# Reviewing a nanobody interface on Alteribacter thioredoxin

An isoleucine on a helix of Alteribacter thioredoxin lies where the starting nanobody's CDR1 and CDR2 loops meet, offering a hydrophobic surface among glutamates. Every structure and binding outcome described here is computed, not measured.

Target sequence: MIECSNEENLIKGIEQNKAIVYFYTPMCGTCALANRFLEMTEPLVEENITIYKSNIAFFPTISRAFKVESVPCAVFIEDGKPVEKMYAFQSVTNVYEQIRLFSNRRDTS

Starting nanobody: EVQLQASGGGLVQAGGSLRLSCAASRSSPNPVVMGWYRQAPGKQRELVASITLLGKANYPDSVKGRFAISRDNAENTVYLQMNSLKPEDTAVYYCNTPAQSRAGFWGQGTQVTVSS

Predicted starting complex, target first:
Amino acid sequence: MIECSNEENLIKGIEQNKAIVYFYTPMCGTCALANRFLEMTEPLVEENITIYKSNIAFFPTISRAFKVESVPCAVFIEDGKPVEKMYAFQSVTNVYEQIRLFSNRRDTS
Amino acid sequence: EVQLQASGGGLVQAGGSLRLSCAASRSSPNPVVMGWYRQAPGKQRELVASITLLGKANYPDSVKGRFAISRDNAENTVYLQMNSLKPEDTAVYYCNTPAQSRAGFWGQGTQVTVSS
Repeated sequence: MIECSNEENLIKGIEQNKAIVYFYTPMCGTCALANRFLEMTEPLVEENITIYKSNIAFFPTISRAFKVESVPCAVFIEDGKPVEKMYAFQSVTNVYEQIRLFSNRRDTS
Repeated sequence: EVQLQASGGGLVQAGGSLRLSCAASRSSPNPVVMGWYRQAPGKQRELVASITLLGKANYPDSVKGRFAISRDNAENTVYLQMNSLKPEDTAVYYCNTPAQSRAGFWGQGTQVTVSS
């Protein structure tokens, strides 16, 4: 995963790509667990999908625009557009399945 | 796929101003980058302004200092203020995202005509 601490750099990374933005806060137990699940699934993810790791405190504009209500949250991005959000990570298996469904999503526009 | 509708075009004398607007549904996600493009007869479509969610704007030299892009994230609307208009600015103006632009999806534009 790529740690991102700058809103402008995150915009550049997601504006024309398939990406996942994982929002967290430090000292958050459920976030630490979600992070571990993402780390375990990332090697299985398609090369064209980048996973960004973002402390939400540094992303007030972007998190508001994506309507992120709580952390941990994974926002699924296609071509600069949020297409899905995940709050309940549950397990490595569930995280992998949600990423796999996202991988197979096509924008036919 | 975001449906984008440009409006605000018209006929104006050289040196005049126009303000274009582009609205998407408020229920649609806010695009990370929005752009204004124009196409004059017989020419390729060109980018004339872009803006990020953070309000960072970029312009080609041909319009820098004369055009100002802005956005209202709450209303999912983007604006183009065009000042000091020249006959060379005569074109159909479109709003789009970079992704939809590359995919060749364009809505209807708005005609801007600048008389000398």

Numbering is sequential along each chain, with no antibody scheme, making that isoleucine target I11. The starting nanobody is the current lead until a variant replaces it.

## Trial 1: L54F

Binder L54, in CDR2, rests against target E7, E8, I11 and T61. With L54F, predicted binding is weaker. No reliable pose emerges, so a poor fit for the rigid ring is only an inference.

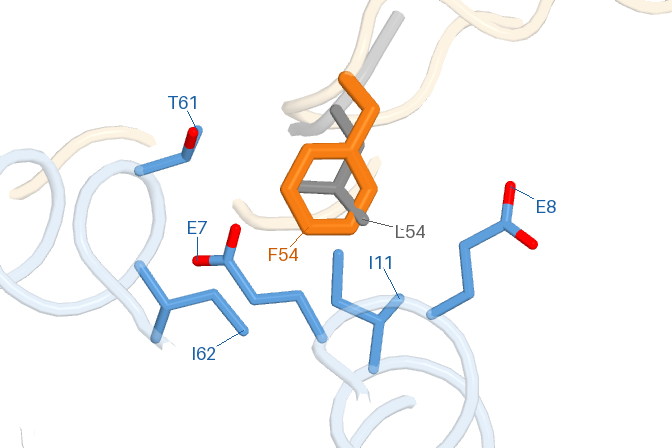
L54F beside target E7, E8, I11 and T61, with the old side chain gray, the new one orange and target residues blue. Only one of the repeated predictions is pictured each time, with dashes for its possible hydrogen bonds; only those that persist from model to model count as bonds in the text.

## Trial 2: T52N and A99L

Binder T52 in CDR2 touches target I11, and A99 in CDR3 touches target D79. Together, T52N and A99L strengthen predicted binding and enter the current lead. N52 keeps its packing and hydrogen-bonds to target E15, while L99 reaches target E78 and K81. Either addition could explain the gain.

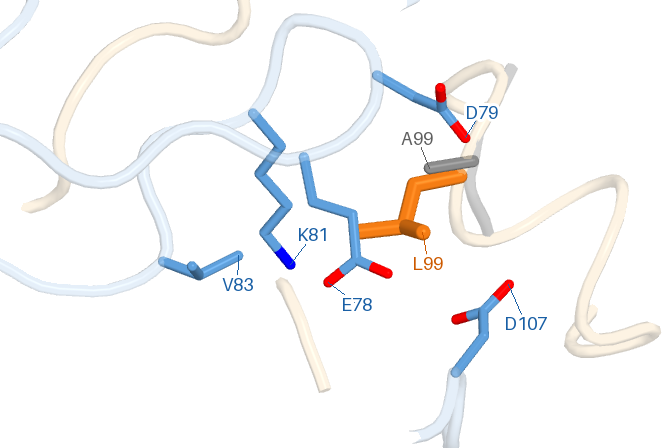
A99L near target E78, D79 and K81, with the old binder laid onto the new pose.

## Trial 3: V32P and L53F

Binder V32 in CDR1 sits among target I11, I14, E15, F66 and G80, sharing a backbone hydrogen bond with the last. Binder L53 meets target I11, A65 and F66. V32P with L53F makes predicted binding far weaker, and the pose is uncertain. Proline cannot donate a backbone hydrogen bond and phenylalanine may crowd the helices, but neither change is isolated.

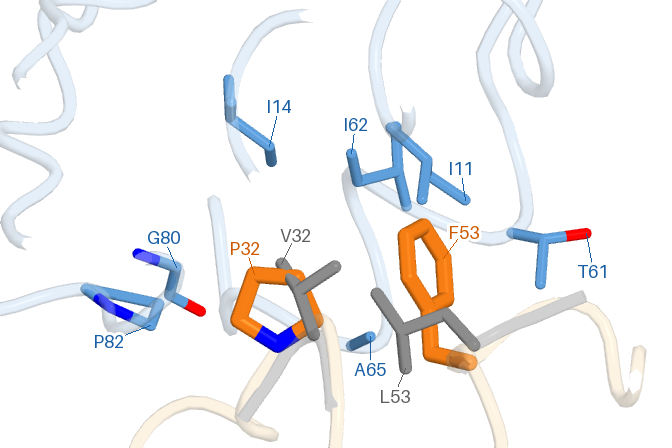
V32P and L53F among target I11, I14, A65 and G80.

## Trial 4: S27N

Binder S27 in CDR1 only grazes target K67. S27N leaves predicted binding about the same and is not kept. Asparagine makes the same marginal contact, apparently finding no new partner.

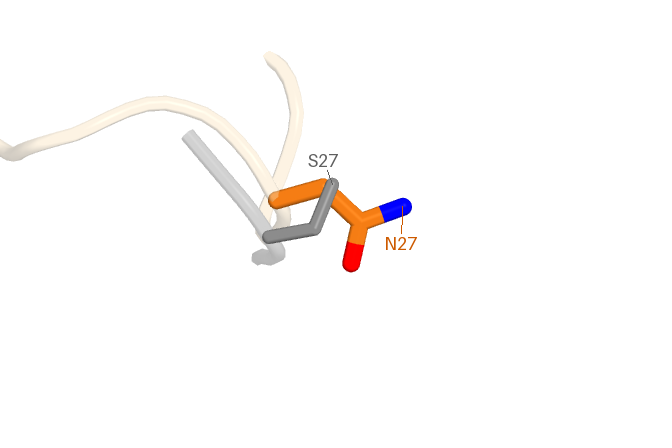
S27N, with no target residue close enough to draw.

## Trial 5: L99A and Q100G

Binder L99 lies against target E78 and K81, and binder Q100 brushes that lysine. After L99A and Q100G, predicted binding is essentially unchanged, and the current lead stays. A99 skims target D79, while G100 has no lasting contact. This hints that T52N mattered more in trial 2, though Q100G clouds the comparison.

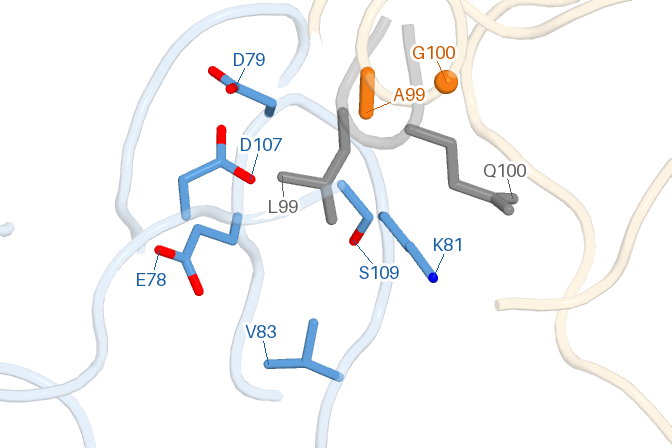
L99A and Q100G near target E78, D79 and K81.

## Trial 6: S28V

Binder S28 in CDR1 is just within reach of target K67. S28V makes little difference to predicted binding and is dropped. Valine stays equally peripheral, probably burying little of its hydrophobic surface.

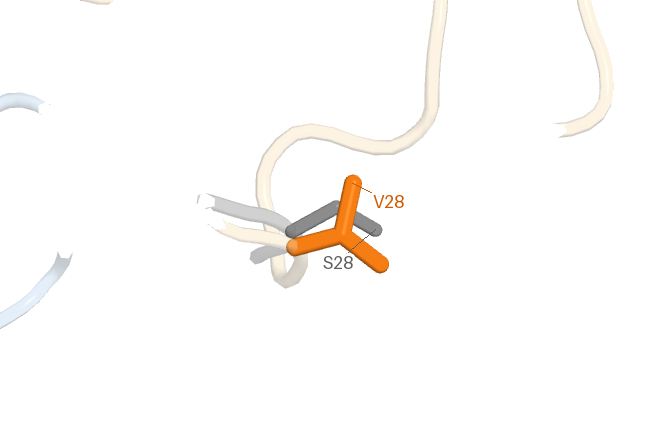
S28V, with no target residue near enough to show.

## Trial 7: P31S

Binder P31 in CDR1 lightly touches target G80 and P82. Predicted binding is stronger with P31S, which joins the current lead. Serine grazes target G80 and K81, and binder V32 loses its contact with target E15. These contacts do not explain the gain; a less constrained backbone might.

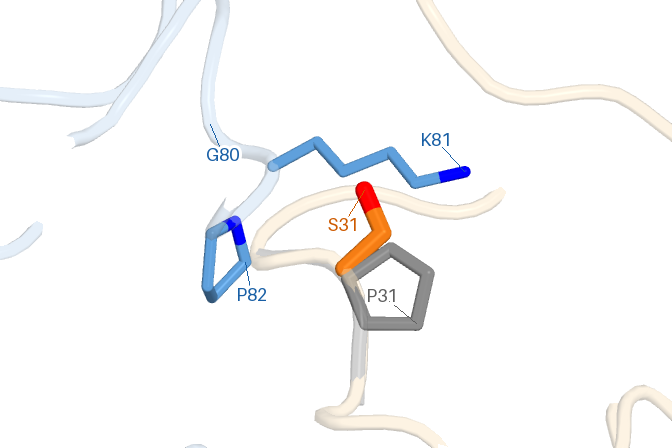
P31S beside target G80, K81 and P82.

## Trial 8: S31F and F105N

Binder S31 skims target G80 and K81, while F105 in CDR3 rests on target T108. S31F with F105N gives far weaker predicted binding. F31 meets target K81 and binder V32 regains target E15, but N105 has no stable contact and binder L99 leaves target E78. Lost CDR3 packing or added CDR1 bulk could be responsible.

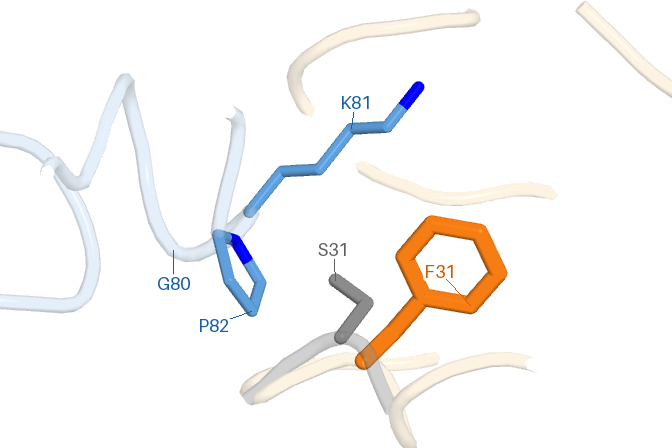
S31F beside target G80, K81 and P82.

## Trial 9: S28Y

S28Y replaces the binder serine that brushes target K67. Predicted binding weakens. Tyrosine packs against and hydrogen-bonds to target K81, and binder V32 and K56 regain target E15 and E8, respectively. However, binder R26 and N30 lose backbone hydrogen bonds with target K67 and A65, and binder P29 leaves target F66. The new contact seems to unseat CDR1.

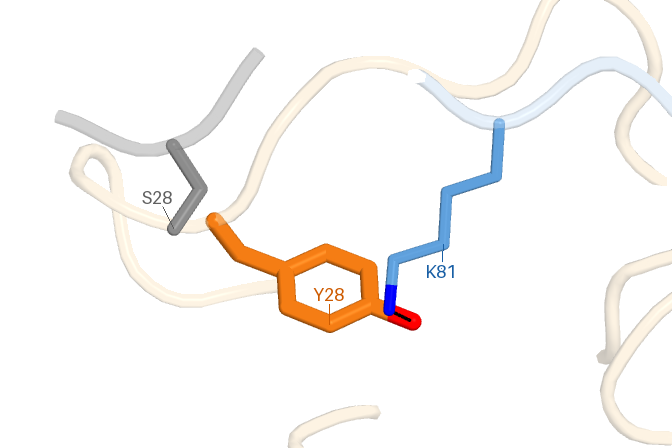
S28Y beside target K81.

## Trial 10: S31L and L53Y

Binder S31 lies at the edge of target G80 and K81, and binder L53 presses against target I11 and A65. With S31L and L53Y, predicted binding is far weaker. There is no dependable pose to interpret, although excess bulk at either position is plausible.

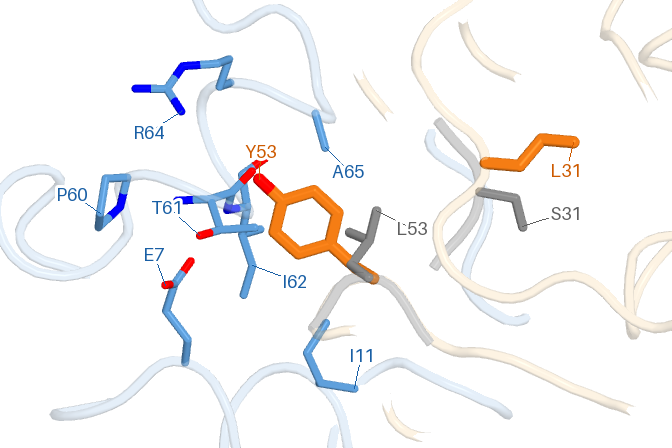
L53Y and S31L laid onto the earlier design's pose, with target I11, T61, I62 and A65.

## Trial 11: K56S

Binder K56 in CDR2 has no consistent target contact in the current lead. Predicted binding holds level with K56S, which is not adopted. Serine also finds no partner, so presumably little is gained or lost.

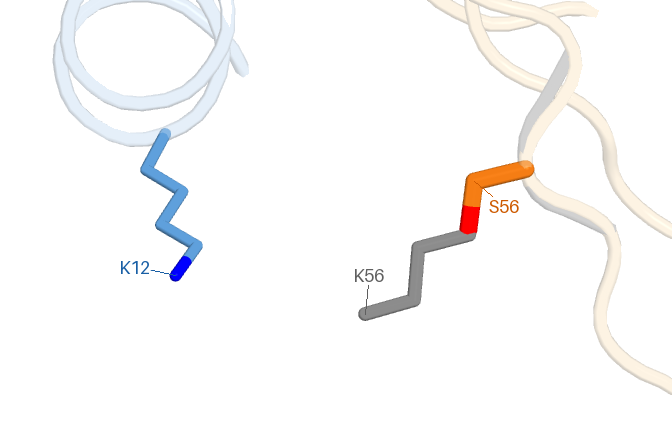
K56S near target K12.

## Trial 12: L53I

L53I moves the branch point of the binder side chain touching target I11 and A65. The result is similar predicted binding, and leucine stays. Isoleucine retains both contacts and adds target F66, suggesting that this patch accepts either aliphatic shape.

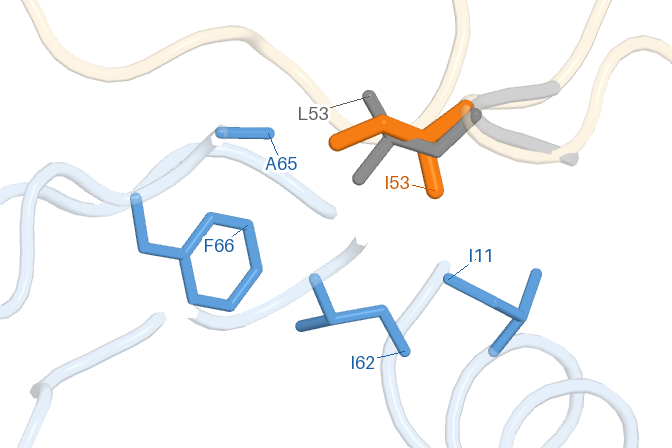
L53I among target I11, I62, A65 and F66.

## Trial 13: L53V and R102Y

Binder L53 spans target I11 and A65, while R102 in CDR3 forms a salt bridge with target D79. L53V and R102Y together leave predicted binding far weaker. Valine reaches only target I11, and tyrosine makes no persistent contact. Reduced packing, the missing charge pair or both may account for the drop.

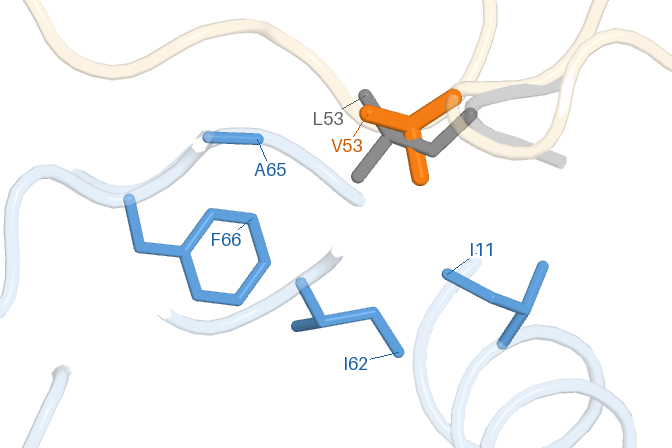
L53V with target I11, I62, A65 and F66.

## Trial 14: S28G and N30Q

Binder S28 grazes target K67, and binder N30 lies against target A65, their backbones hydrogen-bonded. S28G with N30Q yields stronger predicted binding, and both pass into the current lead. Those contacts persist. Binder P29 gains a backbone hydrogen bond to target K81, binder K56 pairs with target E8, and binder V32 trades target I14 for E15. Glycine's flexibility may let the loop settle, but neither change can be credited alone.

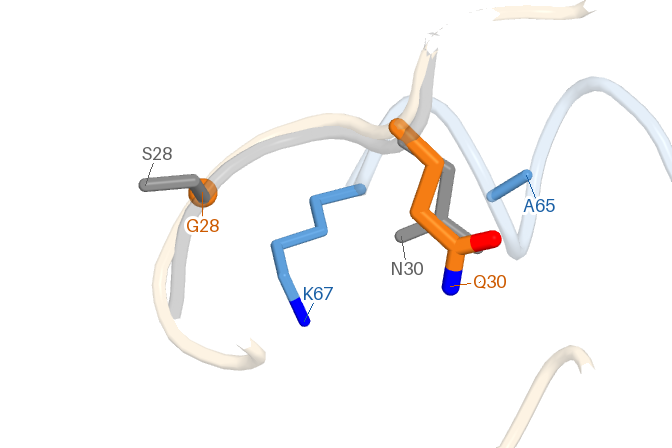
N30Q and S28G near target A65 and K67.

## Trial 15: K56S

Binder K56 now forms a salt bridge with target E8, close to the positive target K12. K56S leaves predicted binding about where it was, so lysine remains. Serine scarcely reaches target E8, and binder V32 recovers target I14. Relief of charge repulsion may offset the lost bridge.

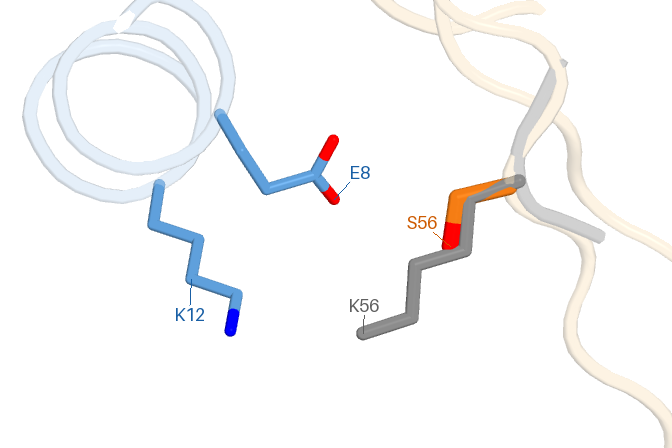
K56S beside target E8 and K12.

## Trial 16: P29V and L54Y

Binder P29 touches target F66 and P82, with a backbone hydrogen bond to target K81. Binder L54 covers target E7, E8, I11 and T61. Predicted binding becomes far weaker with P29V and L54Y.

Valine keeps proline's contacts and adds target K67, while binder V32 and N52 regain target I14 and E15. Tyrosine loses target E7 and T61, and binder K56 loses its salt bridge. Alongside L54F, this suggests that rings fit poorly at position 54, though losing proline's rigidity may also matter.

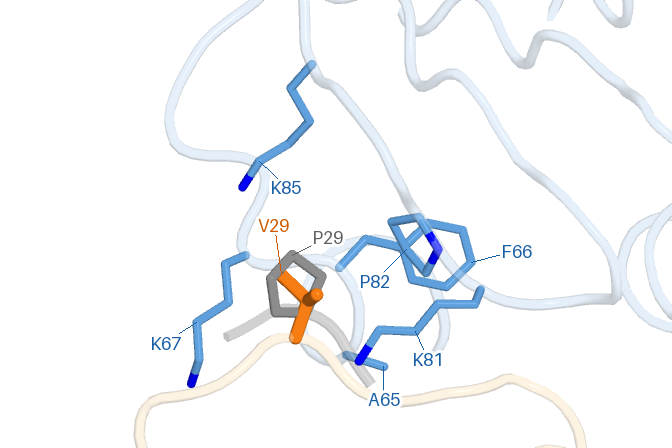
P29V among target F66, K67, K81 and P82.

## Trial 17: V32L

Binder V32 contacts target I11, E15, F66 and G80. V32L adds just one carbon, and predicted binding is far weaker. Leucine keeps the backbone hydrogen bond with target G80 and swaps target E15 for I14, while binder R102 loses a salt bridge with target D107. The space may be too tight for leucine, shifting the binder.

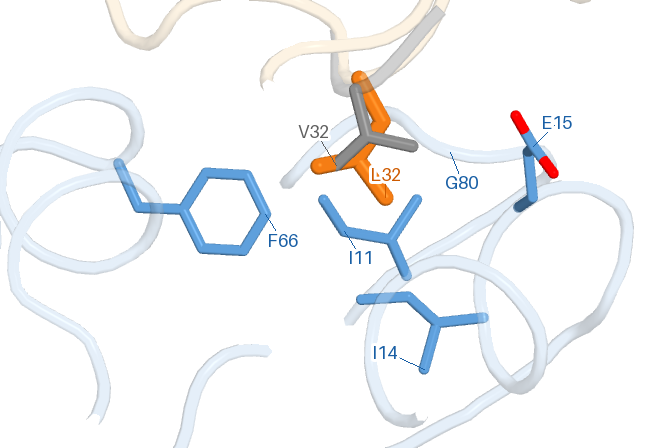
V32L among target I11, I14, E15, F66 and G80.

## Trial 18: P98N and L99K

In CDR3, binder P98 brushes target E15 and D79, and binder L99 rests on target E78, D79 and K81. P98N with L99K weakens predicted binding. Both new residues make only glancing contacts, and lysine forms no salt bridge despite the nearby acids. Binder V32 regains target I14, but binder R102 loses its bridge to target D107. A looser CDR3 is one possible cause.

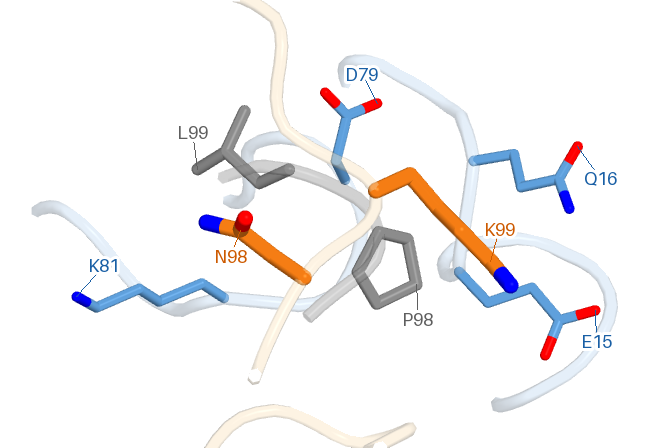
L99K and P98N near target E15, Q16, D79 and K81, with the old binder laid onto the new pose.

## Trial 19: S27W

S27W puts a large ring where the binder's serine skims target K67. Predicted binding comes out weaker. Tryptophan finds no steady partner, binder V32 regains target I14, and binder R102 loses its bridge to target D107. The local contacts offer no clear explanation.

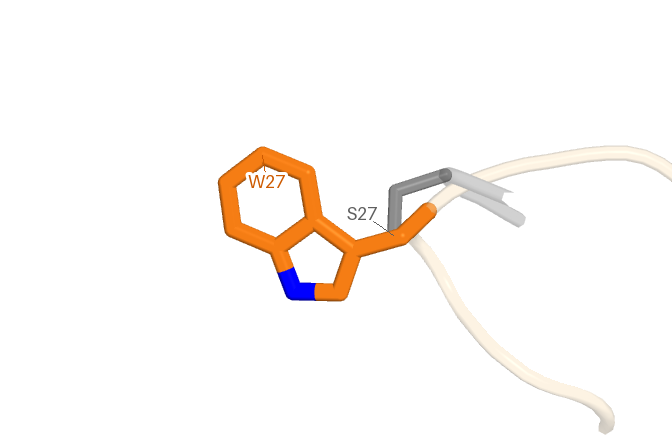
S27W, with the old binder laid onto the new pose and no target residue close enough to draw.

## The final design: S28G, N30Q, P31S, T52N and A99L

The best design overall comes from trial 14. Its predicted binding is far stronger than the starting nanobody's, and its interface is modelled with confidence.

Final sequence: EVQLQASGGGLVQAGGSLRLSCAASRSGPQSVVMGWYRQAPGKQRELVASINLLGKANYPDSVKGRFAISRDNAENTVYLQMNSLKPEDTAVYYCNTPLQSRAGFWGQGTQVTVSS

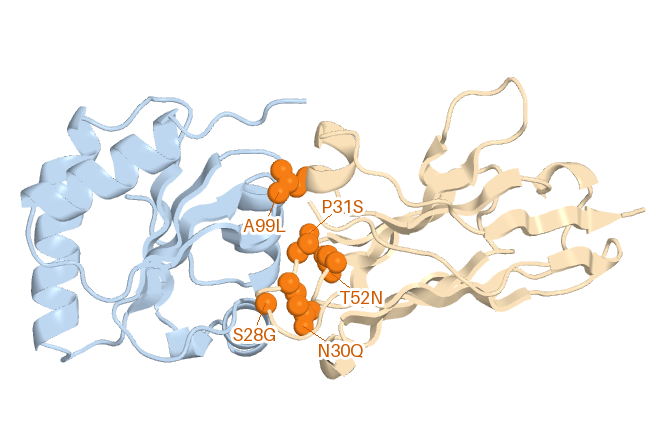
The final complex, with the target pale blue, the binder pale orange and side chains that differ from the start as orange spheres.

## What this target wants from a binder

The predictions favor closely sized aliphatic side chains around target I11: valine at binder position 32, leucine or isoleucine at 53, and leucine at 54. Even leucine is costly at 32, and every variant with an aromatic ring at 53 or 54 fares worse, although only L54F is tested alone. Asparagine at 52 appears to suit the patch's polar rim.

In CDR1, they favor preserving backbone-mediated hydrogen bonds with target A65, K67, G80 and K81. The best combination has binder G28, P29, Q30 and S31. Large rings at 27 or 28 weaken predicted binding, even when they add contacts, and bulk at 31 is suspect, though seen only in paired changes.

In CDR3, the favored design places binder R102 against target D79 and D107, so a positive side chain there looks worth keeping, though its contribution is never isolated. Binder K56 and L99 appear more open to change, since variants with smaller residues there leave predicted binding about the same.